Researcher: What is the target, and where does the binder sit?

Modeller: It is a UspA domain protein from Halalkalicoccus, possibly one domain of a longer chain. The site combines an exposed hydrophobic stretch with nearby helices, loops and a little strand.

Researcher: The target sequence is MQILVPIDGSGSSFDALRFGVEFARGFDADLAVVHFAAERTEATDDLFERARGEIRDGGLEADPELIETDVVTESGAARKVGERIVSLARERGYDHVVMGRATSGRLERFVVGSASEAVVEESDLPVTLIP

The starting binder is a nanobody, numbered sequentially rather than by an antibody scheme: QVQLQESGGGLVQAGGSLRLSCAASGNTRGLGAMGWYRQAPGKEREFVAGIVVDATAYADSVKGRFTISRDNAKNTVYLQMNSLKPEDTAVYYCAAEDTDTNAEYWGQGTQVTVSS

In silico complex, binder last:
Amino acid sequence: MQILVPIDGSGSSFDALRFGVEFARGFDADLAVVHFAAERTEATDDLFERARGEIRDGGLEADPELIETDVVTESGAARKVGERIVSLARERGYDHVVMGRATSGRLERFVVGSASEAVVEESDLPVTLIP
Amino acid sequence: QVQLQESGGGLVQAGGSLRLSCAASGNTRGLGAMGWYRQAPGKEREFVAGIVVDATAYADSVKGRFTISRDNAKNTVYLQMNSLKPEDTAVYYCAAEDTDTNAEYWGQGTQVTVSS
Repeated sequence: MQILVPIDGSGSSFDALRFGVEFARGFDADLAVVHFAAERTEATDDLFERARGEIRDGGLEADPELIETDVVTESGAARKVGERIVSLARERGYDHVVMGRATSGRLERFVVGSASEAVVEESDLPVTLIP
Repeated sequence: QVQLQESGGGLVQAGGSLRLSCAASGNTRGLGAMGWYRQAPGKEREFVAGIVVDATAYADSVKGRFTISRDNAKNTVYLQMNSLKPEDTAVYYCAAEDTDTNAEYWGQGTQVTVSS
């Protein structure tokens, strides 16, 4: 069983990561943590170090993976990231997606948007949304 | 507490450029979102640009002319403003959010005036 947790730096994505770690432990499942960006930057490295900390604190080992994509630079990027999450899950045969629900911060909502809405609409596999 | 310190505002002719800077100080761990808003006279404050990690977004009115960037080592966000128009005249506010608590922090604002 493989569980996919997309992260984007939002508080809800890290709540989802913490839940995903416990979920993977409970089912003795593999954990895949991904981030979508046009290129790897210092901000990406900081994000991944934070994610590794949460995973280790939860008693697992996994390395976050960067999925490079230009959709993050386009209009409606959050929705397109959601569509990319679904296609990635089909391509790699993930069994379950655990992700943050739409962001709660006002400024944060302007930037990272509603990737979870696209995933719920288009996914044909189980999705757990963490508020 | 977090303090936001803005700089780079001023008077510029239409078609010109300005670069705003906003340095965050204090307890900056957890500041996941940073960005810029503006308020023109007689108007409501509006979103201009924001950045979360490596993701950016812009208001439609500035897209293609303004660029937001962030230097995490300096806890500083920048707004490069090109091809400025008189309607860009406003007080520009730096904003930051803590990703865990959703606490909002604001700068005092810096005046940008674009003359025709």

How do they meet?

Modeller: All structures and effects on binding here are computed predictions, not laboratory measurements. The binder's Ala33, Tyr37, Phe47 and Val52 cover the target's stretch from Leu107 to Val112. CDR2 also reaches the target's His35 and Leu47, while CDR3 makes polar contacts around Arg50 and Ser104 to Glu108.

Researcher: What happens if binder glutamate 97 goes to tyrosine?

Modeller: Predicted affinity falls. Glu97, in CDR3, hydrogen-bonds to the target backbone at Arg106, Leu107 and Glu108. Tyrosine gives no reliable pose, but a carboxylate suits backbone NH groups in a way a ring probably cannot copy.

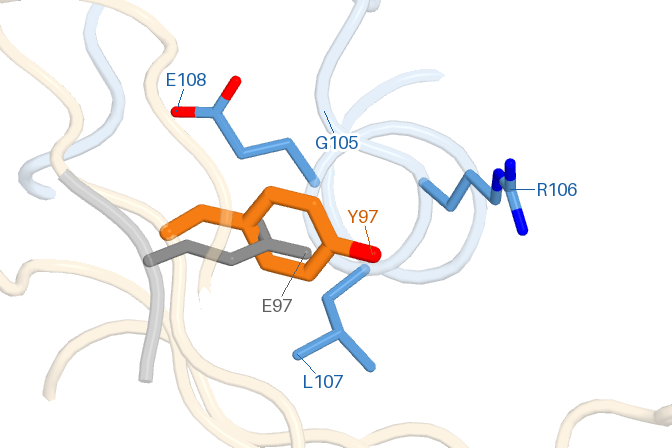
Glutamate 97 to tyrosine beside target Gly105 to Glu108, with the old side chain gray, the new one orange and target residues blue. Each close-up shows one of several predicted models, with close polar atoms joined by dashes; the text follows the consensus of the predictions, so the two can differ.

Researcher: And methionine 34 to tyrosine with glutamate 97 to tryptophan?

Modeller: The pair is predicted to weaken binding, and the placement is uncertain. Met34 in CDR1 only grazes target Leu107, so losing Glu97's hydrogen bonds is the likelier cause, though the changes are not separated.

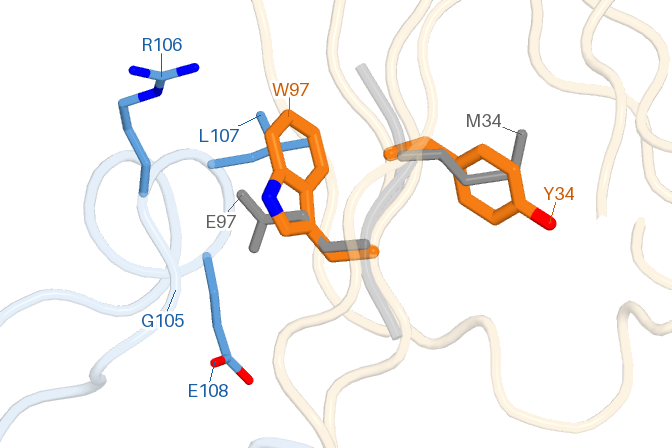
Glutamate 97 to tryptophan and methionine 34 to tyrosine, overlaid on the earlier pose near target Gly105 to Glu108.

Researcher: What about glycine 50 to tyrosine in CDR2?

Modeller: Predicted affinity drops. Gly50 lies at the edge of contact with target Leu107 and Val111. With no dependable pose for tyrosine, the reason stays open.

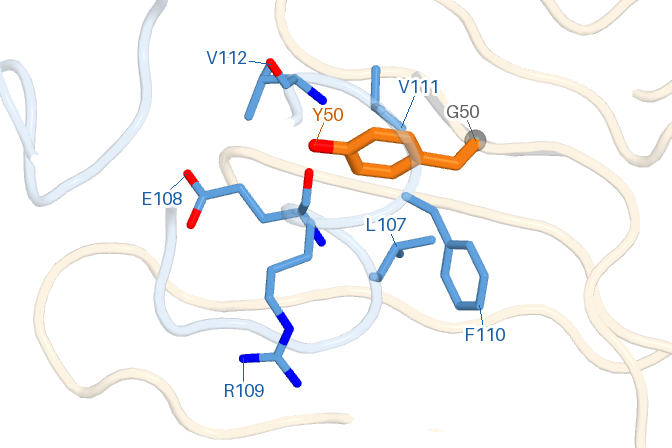
Glycine 50 to tyrosine, overlaid on the earlier pose near target Leu107 to Val112.

Researcher: Suppose glycine 50 goes to lysine, and glutamate 104 to aspartate?

Modeller: Predicted affinity is about level, so the starting design stays. Binder Glu104 forms a salt bridge with target Arg106, and aspartate keeps the charge on a shorter arm. The pose is too uncertain to say whether that bridge survives or where lysine goes.

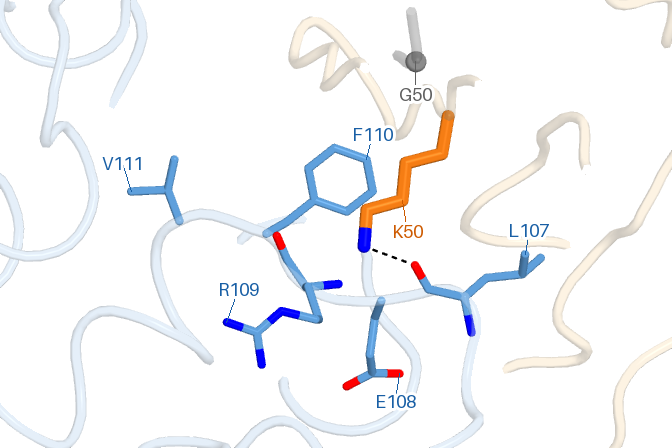
Glycine 50 to lysine near target Leu107 to Val111.

Researcher: How does alanine 33 to isoleucine fare with aspartate 100 to arginine?

Modeller: This candidate is predicted to strengthen binding and becomes the best design so far. Ile33 in CDR1 keeps alanine's contacts with target Leu107 and Glu108 and reaches Ser10, while binder Tyr37 gains a hydrogen bond to the Arg106 backbone. Yet Arg100 in CDR3 swaps a salt bridge with target Arg50 for a nearby like charge. Extra packing may outweigh that, but neither change can take the credit alone.

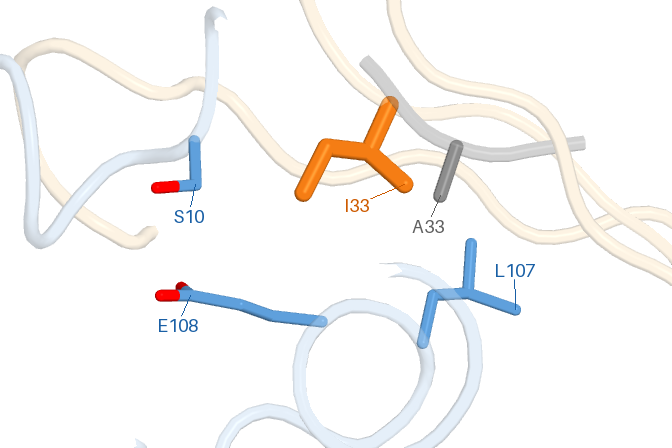
Alanine 33 to isoleucine with target Ser10, Leu107 and Glu108.

Researcher: On that design, what does asparagine 102 to histidine do?

Modeller: Predicted affinity rises sharply, and His102 is carried forward. In the preceding design, this CDR3 asparagine only brushes target Gly11 and Asp15. Histidine rests against Gly11 and hydrogen-bonds to Asp15, suggesting that a polar ring fills this spot better. The backbones of binder Leu31 and Thr99 also gain hydrogen bonds to target Arg50 and Arg18, respectively.

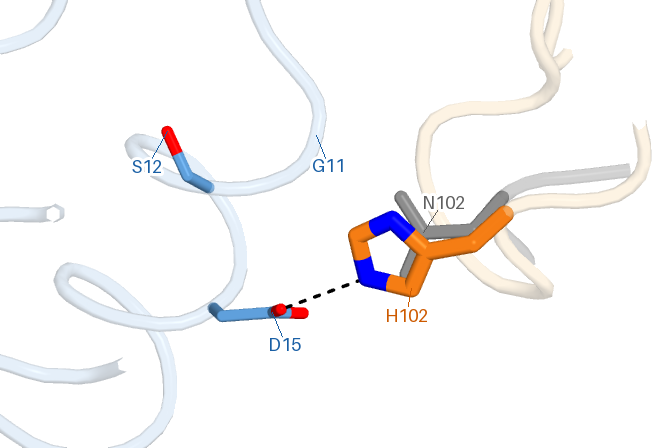
Asparagine 102 to histidine with target Gly11, Ser12 and Asp15.

Researcher: What about glycine 30 to asparagine, alanine 95 to phenylalanine and threonine 99 to arginine?

Modeller: Together they are predicted to weaken binding greatly, with no trustworthy pose. Gly30 hardly meets the target, but Ala95 touches its Leu107, and Thr99 lies against Gly11 and Phe14 and hydrogen-bonds to Arg50. Crowding at Leu107 or repulsion from Arg50 could be responsible.

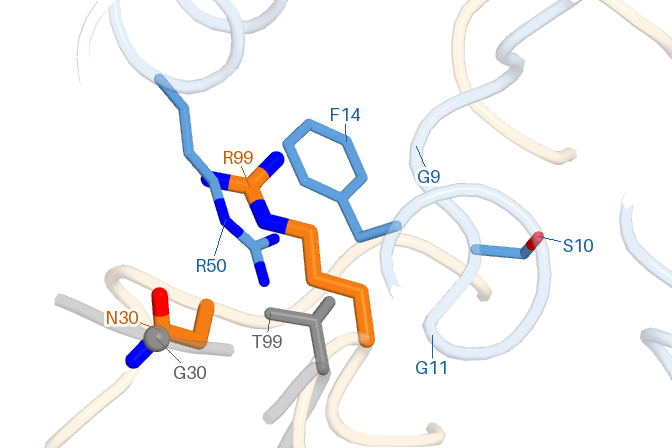
Threonine 99 to arginine and glycine 30 to asparagine, with target Gly11, Phe14 and Arg50.

Researcher: And isoleucine 33 to glutamine with glycine 35 to tyrosine?

Modeller: Predicted affinity falls. Gln33 trades isoleucine's packing on target Leu107 for hydrogen bonds to Glu108 and the Gly11 backbone. Tyr35 covers Leu107 and Phe110, where glycine made little contact. However, binder Phe47 loses Phe110, and Val52 and Ala57 lose Val111, so the added bulk may displace useful packing.

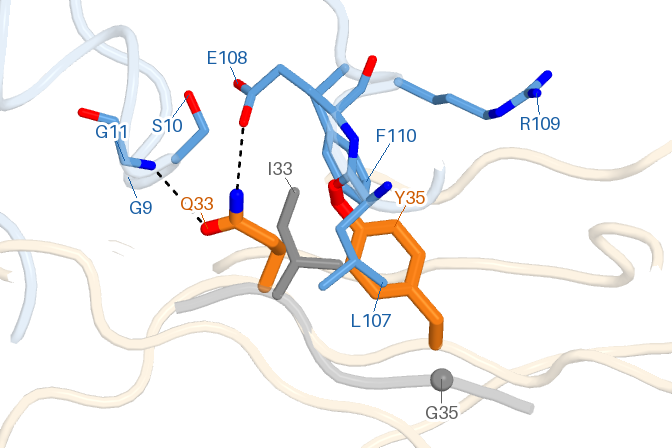
Isoleucine 33 to glutamine and glycine 35 to tyrosine, with target Ser10, Gly11 and Leu107 to Phe110.

Researcher: How about isoleucine 51 to tyrosine with alanine 95 to phenylalanine?

Modeller: Predicted affinity falls steeply, and no pose is convincing. Ile51 in CDR2 only skims target Val111, whereas Ala95 sits against Leu107. Phe95 recurs in a heavy loss, hinting at too little room, though it never appears alone.

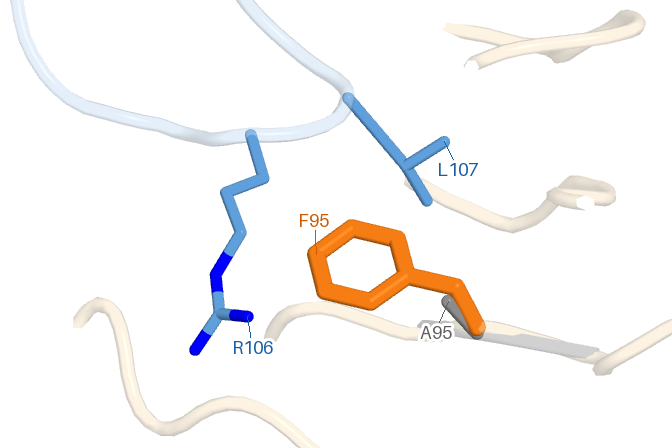
Alanine 95 to phenylalanine, overlaid on the earlier pose beside target Arg106 and Leu107.

Researcher: Take isoleucine 33 to alanine, valine 52 to leucine and threonine 99 to valine. What follows?

Modeller: Predicted affinity rises, making this the best design so far. Ala33 still touches target Leu107 and Glu108. Leu52 extends valine's coverage of Gly9 and Val111 to Ser10 and Val112. Val99 gives up threonine's hydrogen bonds but lies against Ser10 and Phe14, and binder His102 now hydrogen-bonds to target Ser104. Better hydrophobic fit is plausible, though the individual shares are unknown.

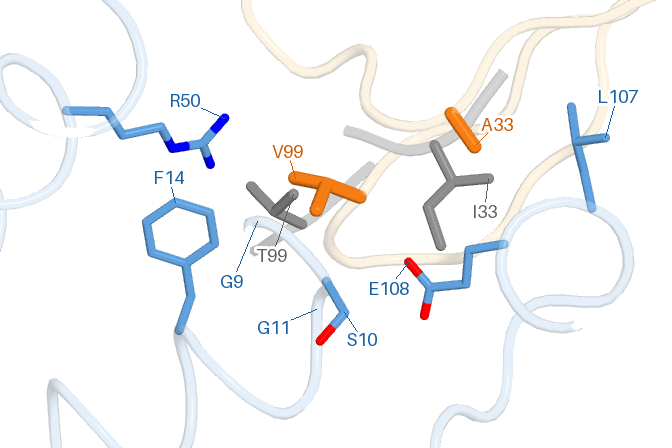
Threonine 99 to valine and isoleucine 33 to alanine, with target Ser10, Phe14, Arg50, Leu107 and Glu108.

Researcher: What of arginine 29 to tyrosine with valine 99 to tryptophan?

Modeller: Predicted affinity barely moves, so neither is kept. Either residue at CDR1 position 29 just grazes target Arg50. Trp99 keeps Phe14 and reaches Arg50 and Glu54 but leaves Ser10, while His102 loses Ser104. Gains and losses may cancel.

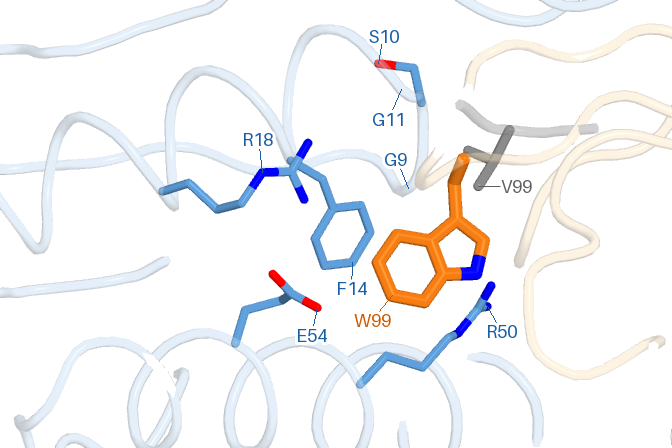
Valine 99 to tryptophan with target Ser10, Phe14, Arg50 and Glu54.

Researcher: And leucine 31 to isoleucine?

Modeller: Predicted binding is essentially unchanged, and leucine stays. Leu31 in CDR1 has no consistent target contact here. Ile31 hydrogen-bonds to target Arg50, but through its backbone, which needs no particular side chain.

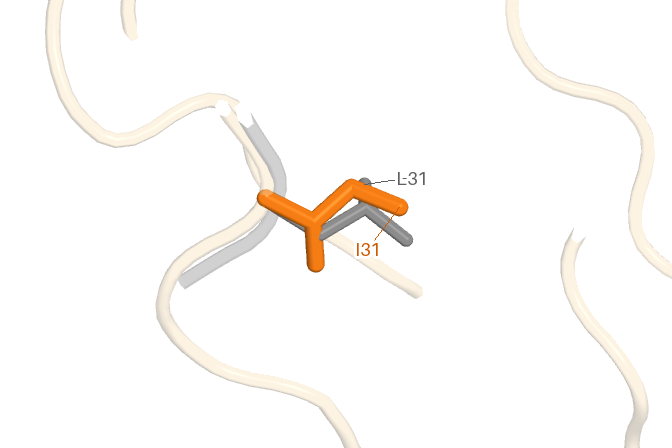
Leucine 31 to isoleucine, with no target residue near enough to draw.

Researcher: What happens with glutamate 97 to isoleucine and arginine 100 to asparagine?

Modeller: They are predicted to weaken binding severely. Ile97 touches target Leu107 but cannot make glutamate's hydrogen bonds to the backbone. Arg100, although near target Arg18, forms a salt bridge with Glu54 in the best design so far, and asparagine scarcely reaches either. Both polar losses could contribute.

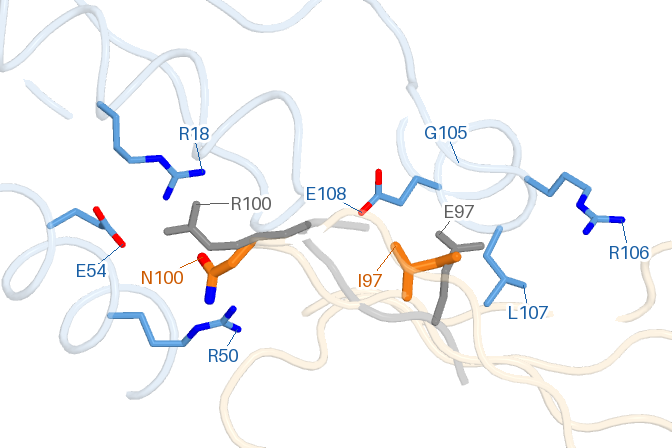
Glutamate 97 to isoleucine and arginine 100 to asparagine, with target Arg18, Glu54 and Gly105 to Glu108.

Researcher: And alanine 55 to phenylalanine, glutamate 97 to leucine and arginine 100 to glutamate?

Modeller: Predicted affinity falls a long way. Phe55 in CDR2 gains packing on target His35, Val72 and Val112, where alanine contributed little. But Leu97 lies against Arg106 to Glu108 without hydrogen bonds, and Glu100 faces target Glu54 with the same charge. The extra packing apparently cannot compensate.

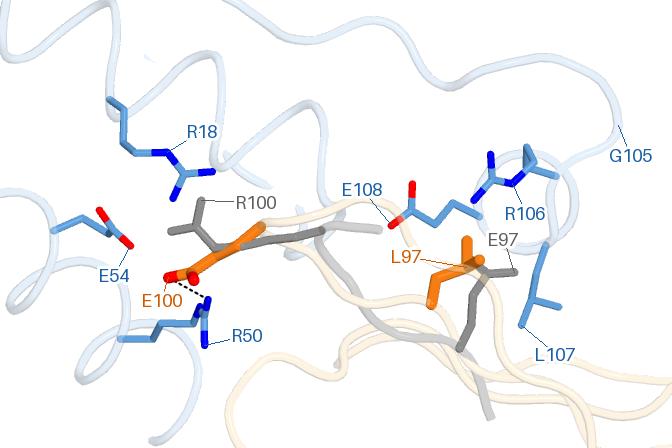
Glutamate 97 to leucine and arginine 100 to glutamate, with target Arg18, Glu54 and Gly105 to Glu108.

Researcher: What about glycine 50 to serine, alanine 55 to glycine and glutamate 97 to leucine?

Modeller: There is a large drop in predicted affinity, without a reliable pose. Gly50 and Ala55 only brush the target around Val111, so suspicion again falls on removing Glu97, this time with Arg100 intact.

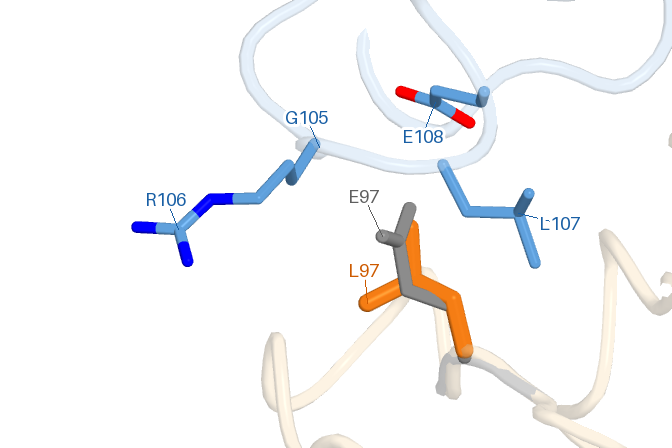
Glutamate 97 to leucine, overlaid on the earlier pose beside target Gly105 to Glu108.

Researcher: How does arginine 29 to serine do?

Modeller: It is predicted to weaken binding. Both side chains hardly touch target Arg50, so local contacts do not explain it. The effect may be indirect, since Glu97 loses its hydrogen bond to the target's Arg106 backbone and His102 its bond to Ser104.

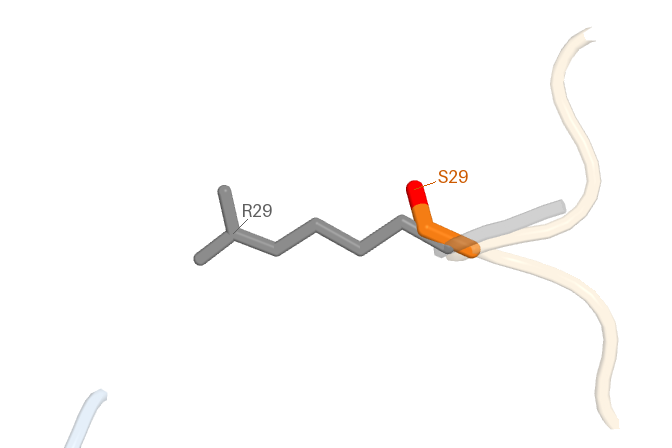
Arginine 29 to serine, with no target residue within drawing range.

Researcher: And valine 53 to phenylalanine with aspartate 54 to glycine?

Modeller: Predicted affinity falls heavily. In CDR2, Val53 fits against target Ala43 and Leu47, and Asp54 hydrogen-bonds to His35. Phe53 spreads toward Gly9, Phe14 and Arg50 but leaves Ala43, while glycine gives up the hydrogen bond. His102 also loses Ser104 and Gly105. Either change could be unsettling the fit.

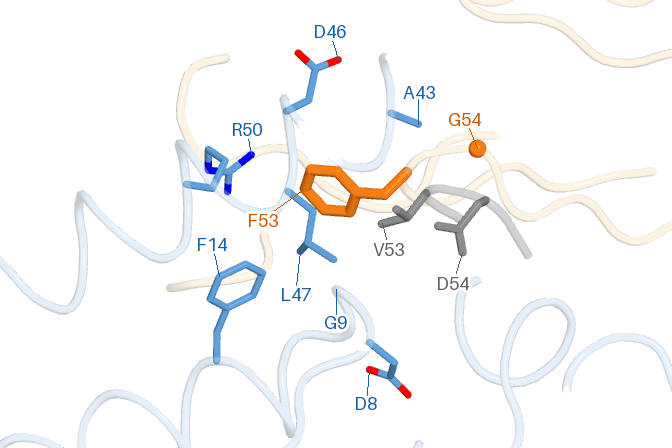
Valine 53 to phenylalanine and aspartate 54 to glycine, with target Gly9, Phe14, Ala43, Leu47 and Arg50.

Researcher: What does alanine 103 to glutamate do?

Modeller: Predicted affinity holds steady, and alanine stays. Neither residue at this CDR3 position makes lasting contact with the target, which probably explains the indifference.

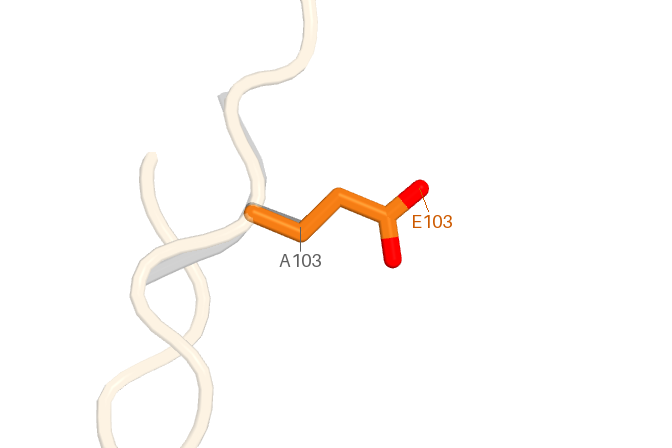
Alanine 103 to glutamate, with no target residue close enough to show.

Researcher: Which design is best overall?

Modeller: The one carrying valine 52 to leucine, threonine 99 to valine, aspartate 100 to arginine and asparagine 102 to histidine, with position 33 back at alanine. Its predicted affinity is far above the start's, and its modelled interface is confident. Its sequence is QVQLQESGGGLVQAGGSLRLSCAASGNTRGLGAMGWYRQAPGKEREFVAGILVDATAYADSVKGRFTISRDNAKNTVYLQMNSLKPEDTAVYYCAAEDVRTHAEYWGQGTQVTVSS

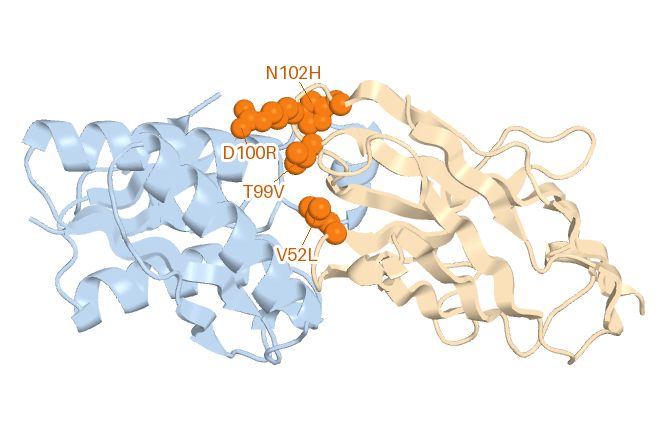
The whole final complex, with the target pale blue, the binder pale orange and side chains that differ from the start as orange spheres.

Researcher: So what does this target want from a binder?

Modeller: The predictions favor hydrophobic cover held in place by polar contacts. Binder Ala33, Tyr37 and Phe47 surround target Leu107, with the rings also covering Phe110. Medium aliphatic side chains suit the neighbouring surfaces: Leu52 on Val111 and Val112, Val53 on Ala43 and Leu47, and Val99 on Phe14.

Among polar binder residues, they favor glutamate at 97 for the target backbone at Arg106 and Leu107, and histidine at 102, the clearest single gain, which ends up beside Ser104. Arg100 facing target Glu54 and Asp54 bonding to target His35 also look worth keeping, though neither is examined alone.

They argue against aromatic or aliphatic replacements for Glu97, tyrosine at 50 and serine at 29. More tentatively, because other changes accompany them, they disfavor large rings at 35, 53 and 95, where added bulk may cost the contacts already in place.